The target was a restriction endonuclease domain-containing protein from unclassified Gemmatimonadota: MSYVLKLRDVIVGRSDLAQRDADRRTAHGAFRPGLGWELVEPIFALLPVGDVDASDEQRSRYRRARDTLALVLYAPNGALVETSRIDITPDAASSTGLTLDVGIVDETFWRR

The starting binder was a 112-residue nanobody: EVQLVESGGGLVQAGGSLRLSCVASGIPLASVGAAWYRQPPGNERDWVATIGLRLPAYADSVKGRFTVSRDNAKNTLYLQMNSLEPEDTATYYCWDDDEDIWGQGTLVTVSS

Predicted complex (target, then binder):
Amino acid sequence: MSYVLKLRDVIVGRSDLAQRDADRRTAHGAFRPGLGWELVEPIFALLPVGDVDASDEQRSRYRRARDTLALVLYAPNGALVETSRIDITPDAASSTGLTLDVGIVDETFWRR
Amino acid sequence: EVQLVESGGGLVQAGGSLRLSCVASGIPLASVGAAWYRQPPGNERDWVATIGLRLPAYADSVKGRFTVSRDNAKNTLYLQMNSLEPEDTATYYCWDDDEDIWGQGTLVTVSS
Repeated sequence: MSYVLKLRDVIVGRSDLAQRDADRRTAHGAFRPGLGWELVEPIFALLPVGDVDASDEQRSRYRRARDTLALVLYAPNGALVETSRIDITPDAASSTGLTLDVGIVDETFWRR
Repeated sequence: EVQLVESGGGLVQAGGSLRLSCVASGIPLASVGAAWYRQPPGNERDWVATIGLRLPAYADSVKGRFTVSRDNAKNTLYLQMNSLEPEDTATYYCWDDDEDIWGQGTLVTVSS
């Protein structure tokens, strides 16, 4: 089962979001880039990789750019999933080298 | 140094109101992932409300009674709590999703 991340009509990539933290209402999983990944990759590269500390200005610049993208997450059945934050980061432990990390405010996602 | 400091808690009678504040220092408070949680005595921490990109999101138990908001100029997240019930008794925490940091909490006690 795959969740689909889109920029408008363009698939940016997919993830199973298999790791869930109900306490923080966050989920993450390996991110599999789609054809649209190249459209957004420069934004997710704004935060330095491997730095111990990014400056306050670097963090703010990244977060503004990230939030302006207005990416949309869809469940495997095609329903929109309401999110509060979407990050895509390098992760050597991920099978694809990338992790999708999302804050999810959609109560349907958390109900089981 | 990055800190979140909650205030505004106290003792209030059932049916009453309180307004909680969370002031962030050292970084801008998350624009879309800043949230309120609460931990009732002897229980696990529960999600209450999140500032969202388009609209705030609320736990079912507080919908219609609580309103989350923020003041960017003061770098402050608010929780307006109306029609308080004894079940709302808890330590209320502010959480910044981007930094994954919590405040120390402010105690709200609602008496019968």

The site was rich in arginine. Binder CDR3 residues Asp97 to Asp100 formed salt bridges with target Arg24, Arg59, Arg63, Arg66 and Arg85. CDR1 met target Asp67 and Ser84, while CDR2 met target Glu82 and Val105. Numbering runs sequentially along each chain, without an antibody scheme. All structures and outcomes here were computed, not measured in a laboratory.

## Candidate 1

The mutations were aspartate in place of Gly33, methionine in place of Thr50, serine in place of Trp95 and tyrosine in place of Glu99; predicted binding versus the starting baseline: far worse. No reliable complex emerged. Trp95 had rested against target Arg24 and Glu99 had paired with target Arg59 and Arg63, so either loss may have mattered.

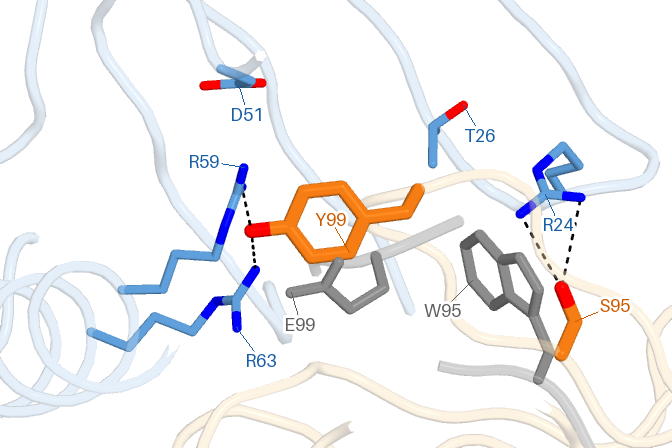
Tyrosine in place of Glu99 and serine in place of Trp95 near target Arg24, Arg59 and Arg63, with old side chains gray, new ones orange and target residues blue. In every panel, a dashed line is a polar contact in that particular model; the text goes by what most predictions agree on, which may be fewer bonds.

## Candidate 2

Should serine in place of Thr50, Asp98 and Asp100 be adopted with glutamate in place of Asp97, the prediction was a far weaker hold. The binder could not be placed reliably. Serine lacks the charge through which Asp98 had engaged target Arg63 and Arg66, and Asp100 target Arg24, a plausible cost.

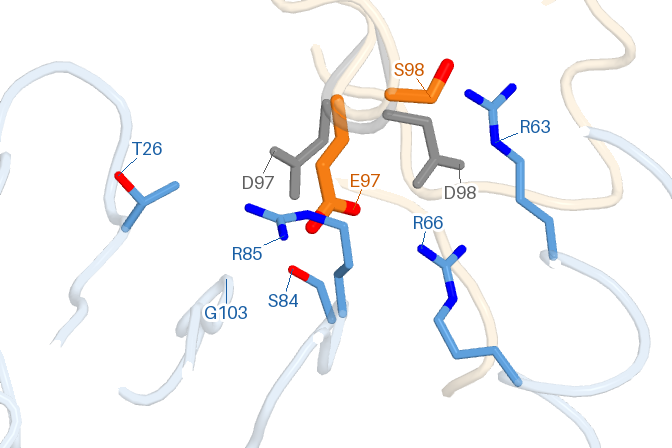
Glutamate in place of Asp97 and serine in place of Asp98, overlaid on the earlier pose near target Arg63, Arg66 and Arg85.

## Candidate 3

With lysine in place of Gly26, serine in place of Ala59, valine in place of Trp95 and threonine in place of Asp100, modelled binding appeared far weaker. The pose was uncertain. Gly26 and Ala59 had only grazed the target, so suspicion fell on losing Trp95 and Asp100, both partners of target Arg24.

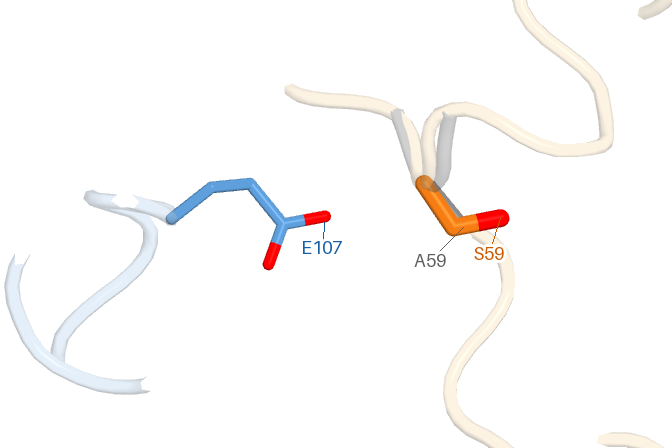
Serine in place of Ala59, overlaid on the earlier pose near target Glu107.

## Candidate 4

The mutation was glutamate in place of Asp97; predicted binding versus the baseline: far better. Glu97 kept the packing and salt bridge with target Arg85 and added a hydrogen bond to target Ser84, probably through the reach of its extra methylene. Binder Asp60 also gained a backbone hydrogen bond to target Glu107 and a salt bridge with target Arg111. This became the baseline.

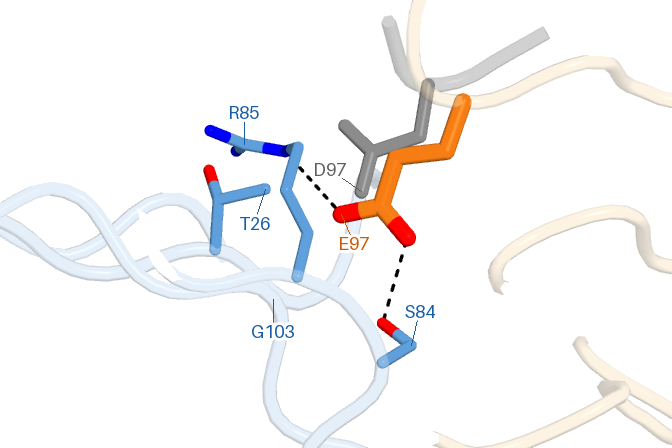
Glutamate in place of Asp97 near target Ser84 and Arg85.

## Candidate 5

Should isoleucine in place of Arg54 be adopted, the target was expected to be held far more weakly. Arg54 had lain against target Leu80 and paired with target Glu82, whereas isoleucine made no lasting contact. In this baseline, the loop apparently depended on those interactions.

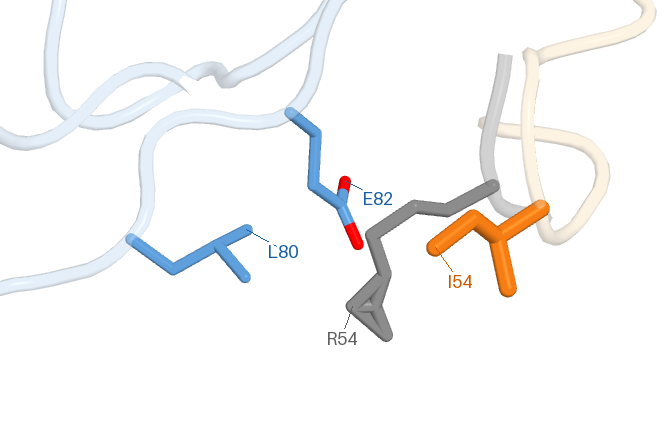
Isoleucine in place of Arg54 near target Leu80 and Glu82.

## Candidate 6

With leucine in place of Val32, isoleucine in place of Gly33, lysine in place of Leu55 and asparagine in place of Glu99, modelled binding appeared weaker. Ile33 settled against target Ser84 and Arg85, but Leu32 only brushed target Arg63, and position 55 stayed unengaged. Asn99 offered a hydrogen bond to target Arg63 instead of salt bridges to Arg59 and Arg63, possibly a poor trade. CDR2 also lost its bonds to target Glu82 and Thr83.

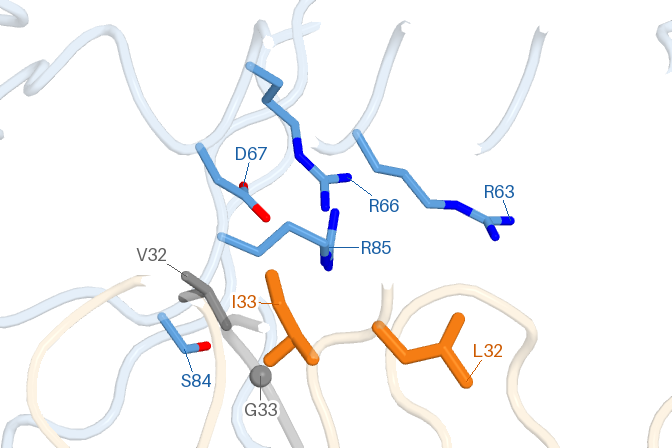
Isoleucine in place of Gly33 and leucine in place of Val32 near target Arg63, Ser84 and Arg85.

## Candidate 7

The mutations were tyrosine in place of Pro28, glutamine in place of Val32, histidine in place of Arg54 and phenylalanine in place of Ala57; predicted result: far worse. Without a trustworthy pose, the cause stayed open. Val32's packing against target Asp67 and Ser84 and Arg54's salt bridge to target Glu82 were both at stake.

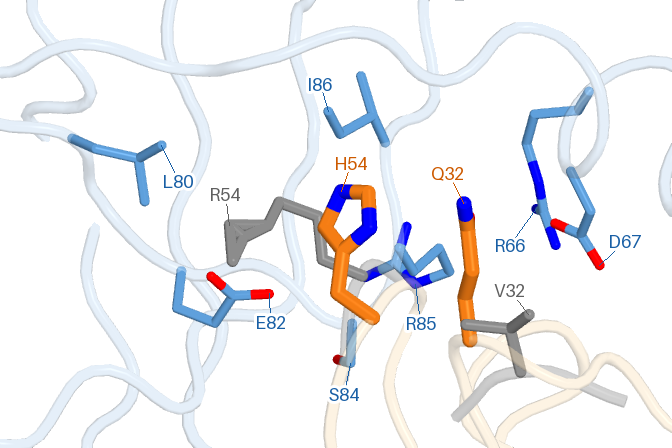
Glutamine in place of Val32 and histidine in place of Arg54 near target Asp67, Glu82 and Ser84.

## Candidate 8

Should histidine in place of Tyr58, glutamate in place of Trp95, tyrosine in place of Asp98 and tryptophan in place of Glu99 be adopted, a far weaker hold was predicted. No dependable complex formed. Bulky aromatics probably could not substitute for the acids that had paired with target Arg59, Arg63 and Arg66.

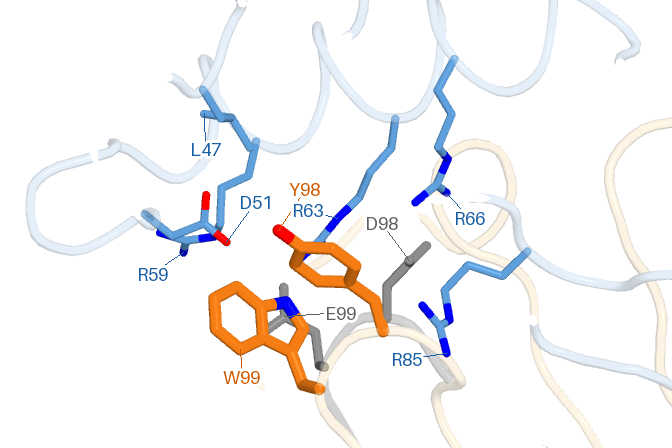
Tyrosine in place of Asp98 and tryptophan in place of Glu99, overlaid on the earlier pose near target Arg59, Arg63 and Arg66.

## Candidate 9

With tyrosine in place of both Arg54 and Ala57, lysine in place of Ala59 and glutamate in place of Trp95, computed binding appeared far weaker. The pose was unresolved. Removing Arg54 from target Glu82 and Trp95 from target Arg24 may both have contributed.

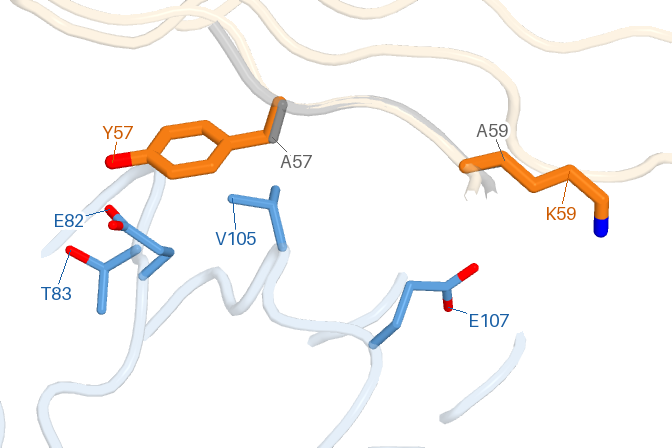
Tyrosine in place of Ala57 and lysine in place of Ala59, overlaid on the earlier pose near target Val105 and Glu107.

## Candidate 10

The mutations were lysine in place of Ser31, phenylalanine in place of Leu55, glutamine in place of Glu97 and glutamate in place of Asp98; predicted result: worse. Lys31 found no stable partner, Phe55 made a backbone hydrogen bond to target Glu82, and Glu98 kept the bridges to target Arg63 and Arg66. Gln97 still hydrogen-bonded to target Ser84 but lost the salt bridge to Arg85, while binder Glu99 lost target Arg59. Reduced charge pairing was a plausible explanation.

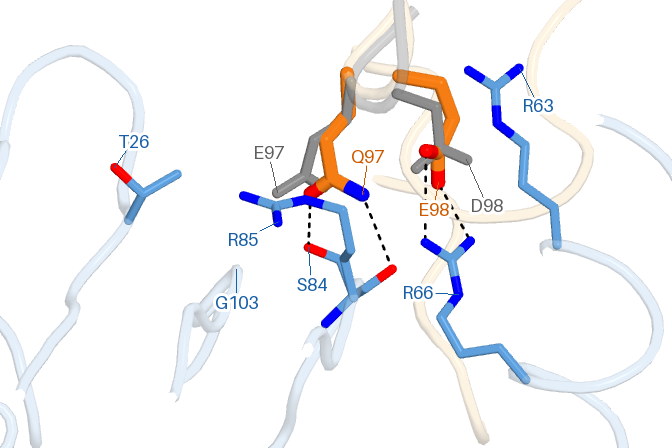
Glutamine in place of Glu97 and glutamate in place of Asp98 near target Arg63, Arg66, Ser84 and Arg85.

## Candidate 11

Should valine in place of both Pro28 and Ala59, aspartate in place of Leu53 and phenylalanine in place of Tyr58 be adopted, the expected hold was far weaker. Leu53 had leaned on target Asp67 and shared a backbone hydrogen bond with target Thr83. Aspartate kept neither, perhaps repelled by Asp67. The other mutated positions had been peripheral, though binder Asp60 lost its bond to target Glu107 and Asp98 its bridge to target Arg63.

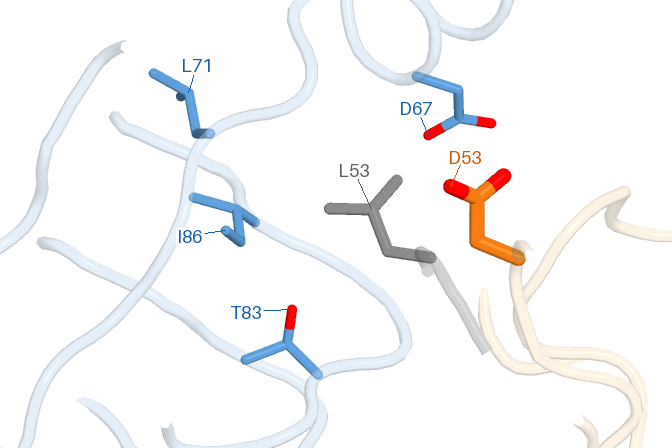
Aspartate in place of Leu53 near target Asp67 and Thr83.

## Candidate 12

With leucine in place of both Val32 and Ala34, valine in place of Gly33 and threonine in place of Pro56, modelled binding appeared tighter. Position 32 shifted from target Asp67 and Ser84 onto Arg63, while binder Val33 and Leu55 nestled against target Ser84. Thr56 skimmed target Glu82, and Leu34 made no lasting contact. The new packing seemingly outweighed losing CDR2's bonds to target Glu82 and Thr83. All four mutations entered the baseline.

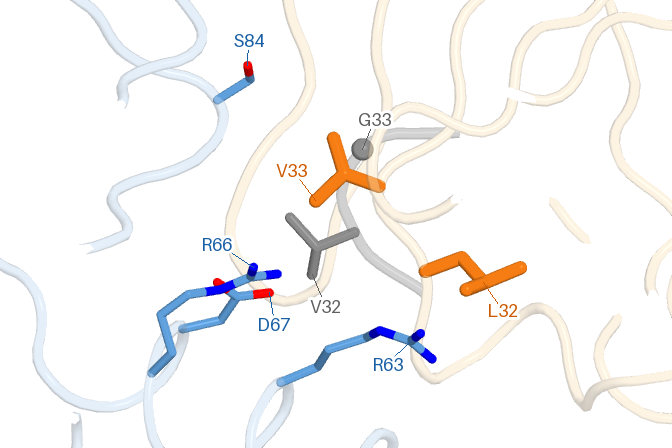
Leucine in place of Val32 and valine in place of Gly33 near target Arg63 and Ser84, with the old binder overlaid on the new pose.

## Candidate 13

The mutations were threonine in place of Ser31, serine in place of Gly52, leucine in place of Arg54 and phenylalanine in place of Ala57; predicted result: better. Ser31 had engaged only target Ser60, whereas Thr31 lay against Ser60, Arg63 and Arg64 and hydrogen-bonded to Arg63. Phe57 kept target Val105 and also reached Ser84, which binder Ser52 grazed and Leu55 left. Arg54 had already lost its salt bridge, so replacing it probably cost little. Broader packing may explain the gain, and this became the baseline.

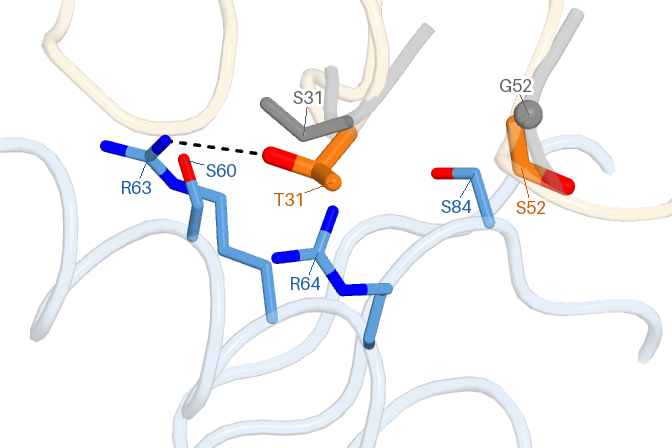
Threonine in place of Ser31 and serine in place of Gly52 near target Ser60, Arg63, Arg64 and Ser84.

## Candidate 14

Should serine in place of Ala30, isoleucine in place of Leu54, asparagine in place of Phe57 and phenylalanine in place of Glu97 be adopted, a far weaker hold was predicted. No reliable pose remained. The likely costs were losing the acid paired with target Arg85 and the ring covering target Ser84 and Val105.

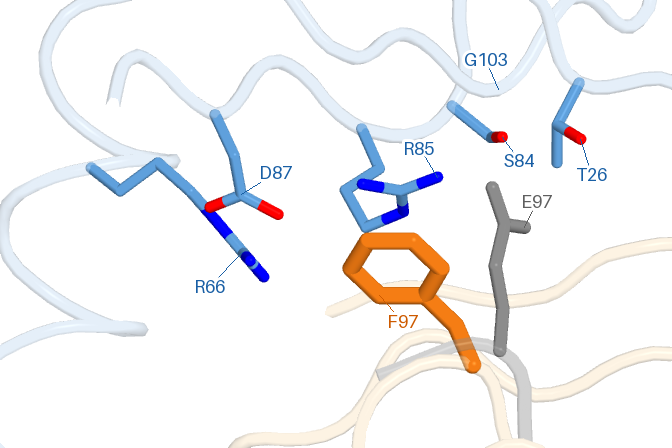
Phenylalanine in place of Glu97, overlaid on the earlier pose near target Ser84 and Arg85.

## Candidate 15

With isoleucine in place of both Val33 and Glu97 and proline in place of both Ser52 and Leu53, computed binding appeared far weaker. Placement was uncertain. Isoleucine could not reproduce Glu97's polar bonds to target Ser84 and Arg85, and consecutive prolines may have distorted CDR2.

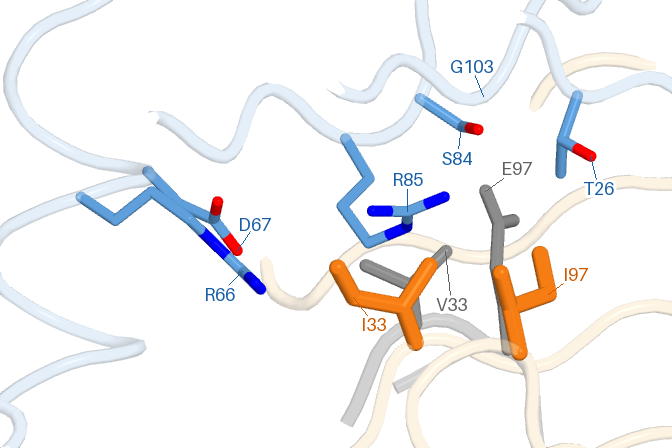
Isoleucine in place of Glu97 and Val33, overlaid on the earlier pose near target Ser84 and Arg85.

## Candidate 16

The mutations were asparagine in place of Leu32, isoleucine in place of Val33, arginine in place of Leu53 and threonine in place of Asp98; predicted result: far worse. Asn32 traded packing against target Arg63 for a hydrogen bond, Ile33 met target Arg85 instead of Ser84, and Arg53 left target Asp67 while bonding to Thr68. These contacts apparently did not repay losing Asp98's bridge to target Arg66 and Glu97's bond to target Ser84.

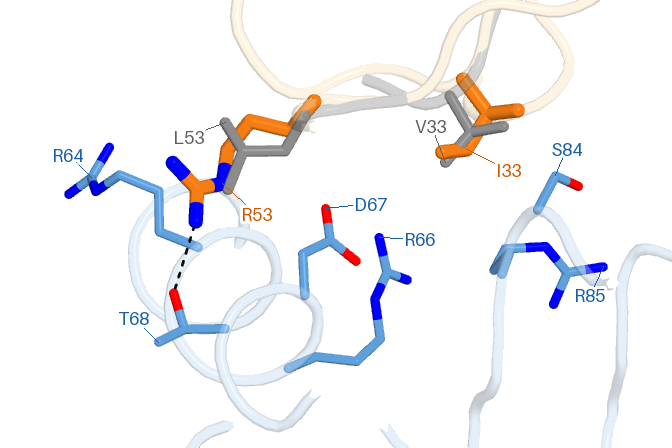
Arginine in place of Leu53 and isoleucine in place of Val33 near target Arg64, Thr68 and Arg85.

## What the predictions favored

The best design was candidate 13, predicted to bind far better than the start: EVQLVESGGGLVQAGGSLRLSCVASGIPLATLVLAWYRQPPGNERDWVATISLLLTFYADSVKGRFTVSRDNAKNTLYLQMNSLEPEDTATYYCWDEDEDIWGQGTLVTVSS

It carried the mutations of candidates 4, 12 and 13, and its interface was modelled with confidence.

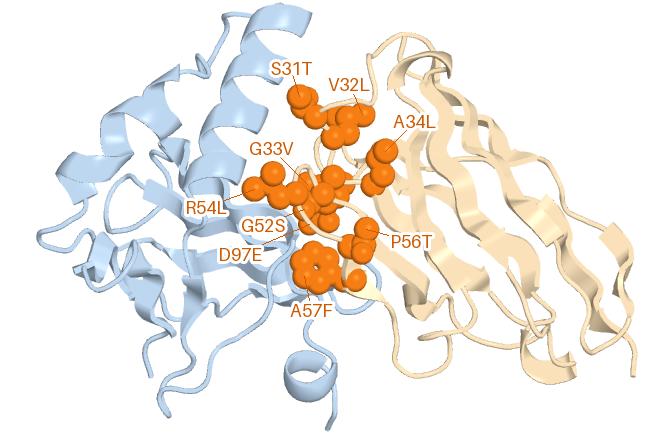
The whole final complex, with the target pale blue, the binder pale orange and side chains that differ from the start as orange spheres.

The predictions favored an acidic CDR3 facing the target's arginines: Glu97 for Arg85, Asp98 for Arg66, Glu99 for Arg63, and Asp100, alongside aromatic Trp95, for Arg24. Glutamate at 97, which also reached target Ser84, was the only gain isolated to one mutation.

Around those charges, they favored uncharged packing: binder Thr31, Leu32 and Leu53 along the target helix from Ser60 to Asp67, Val33 and Phe57 at target Ser84, and Trp47, Thr50 and Phe57 at target Val105. The mutations among these arrived in groups, so their individual worth remained unknown. Position 54 depended on context, with arginine seemingly valuable only while it paired with target Glu82.

The predictions argued against neutralizing a CDR3 acid, replacing Trp95, or putting a charge or proline at Leu53. Every candidate that did so fared worse, although always with other mutations present.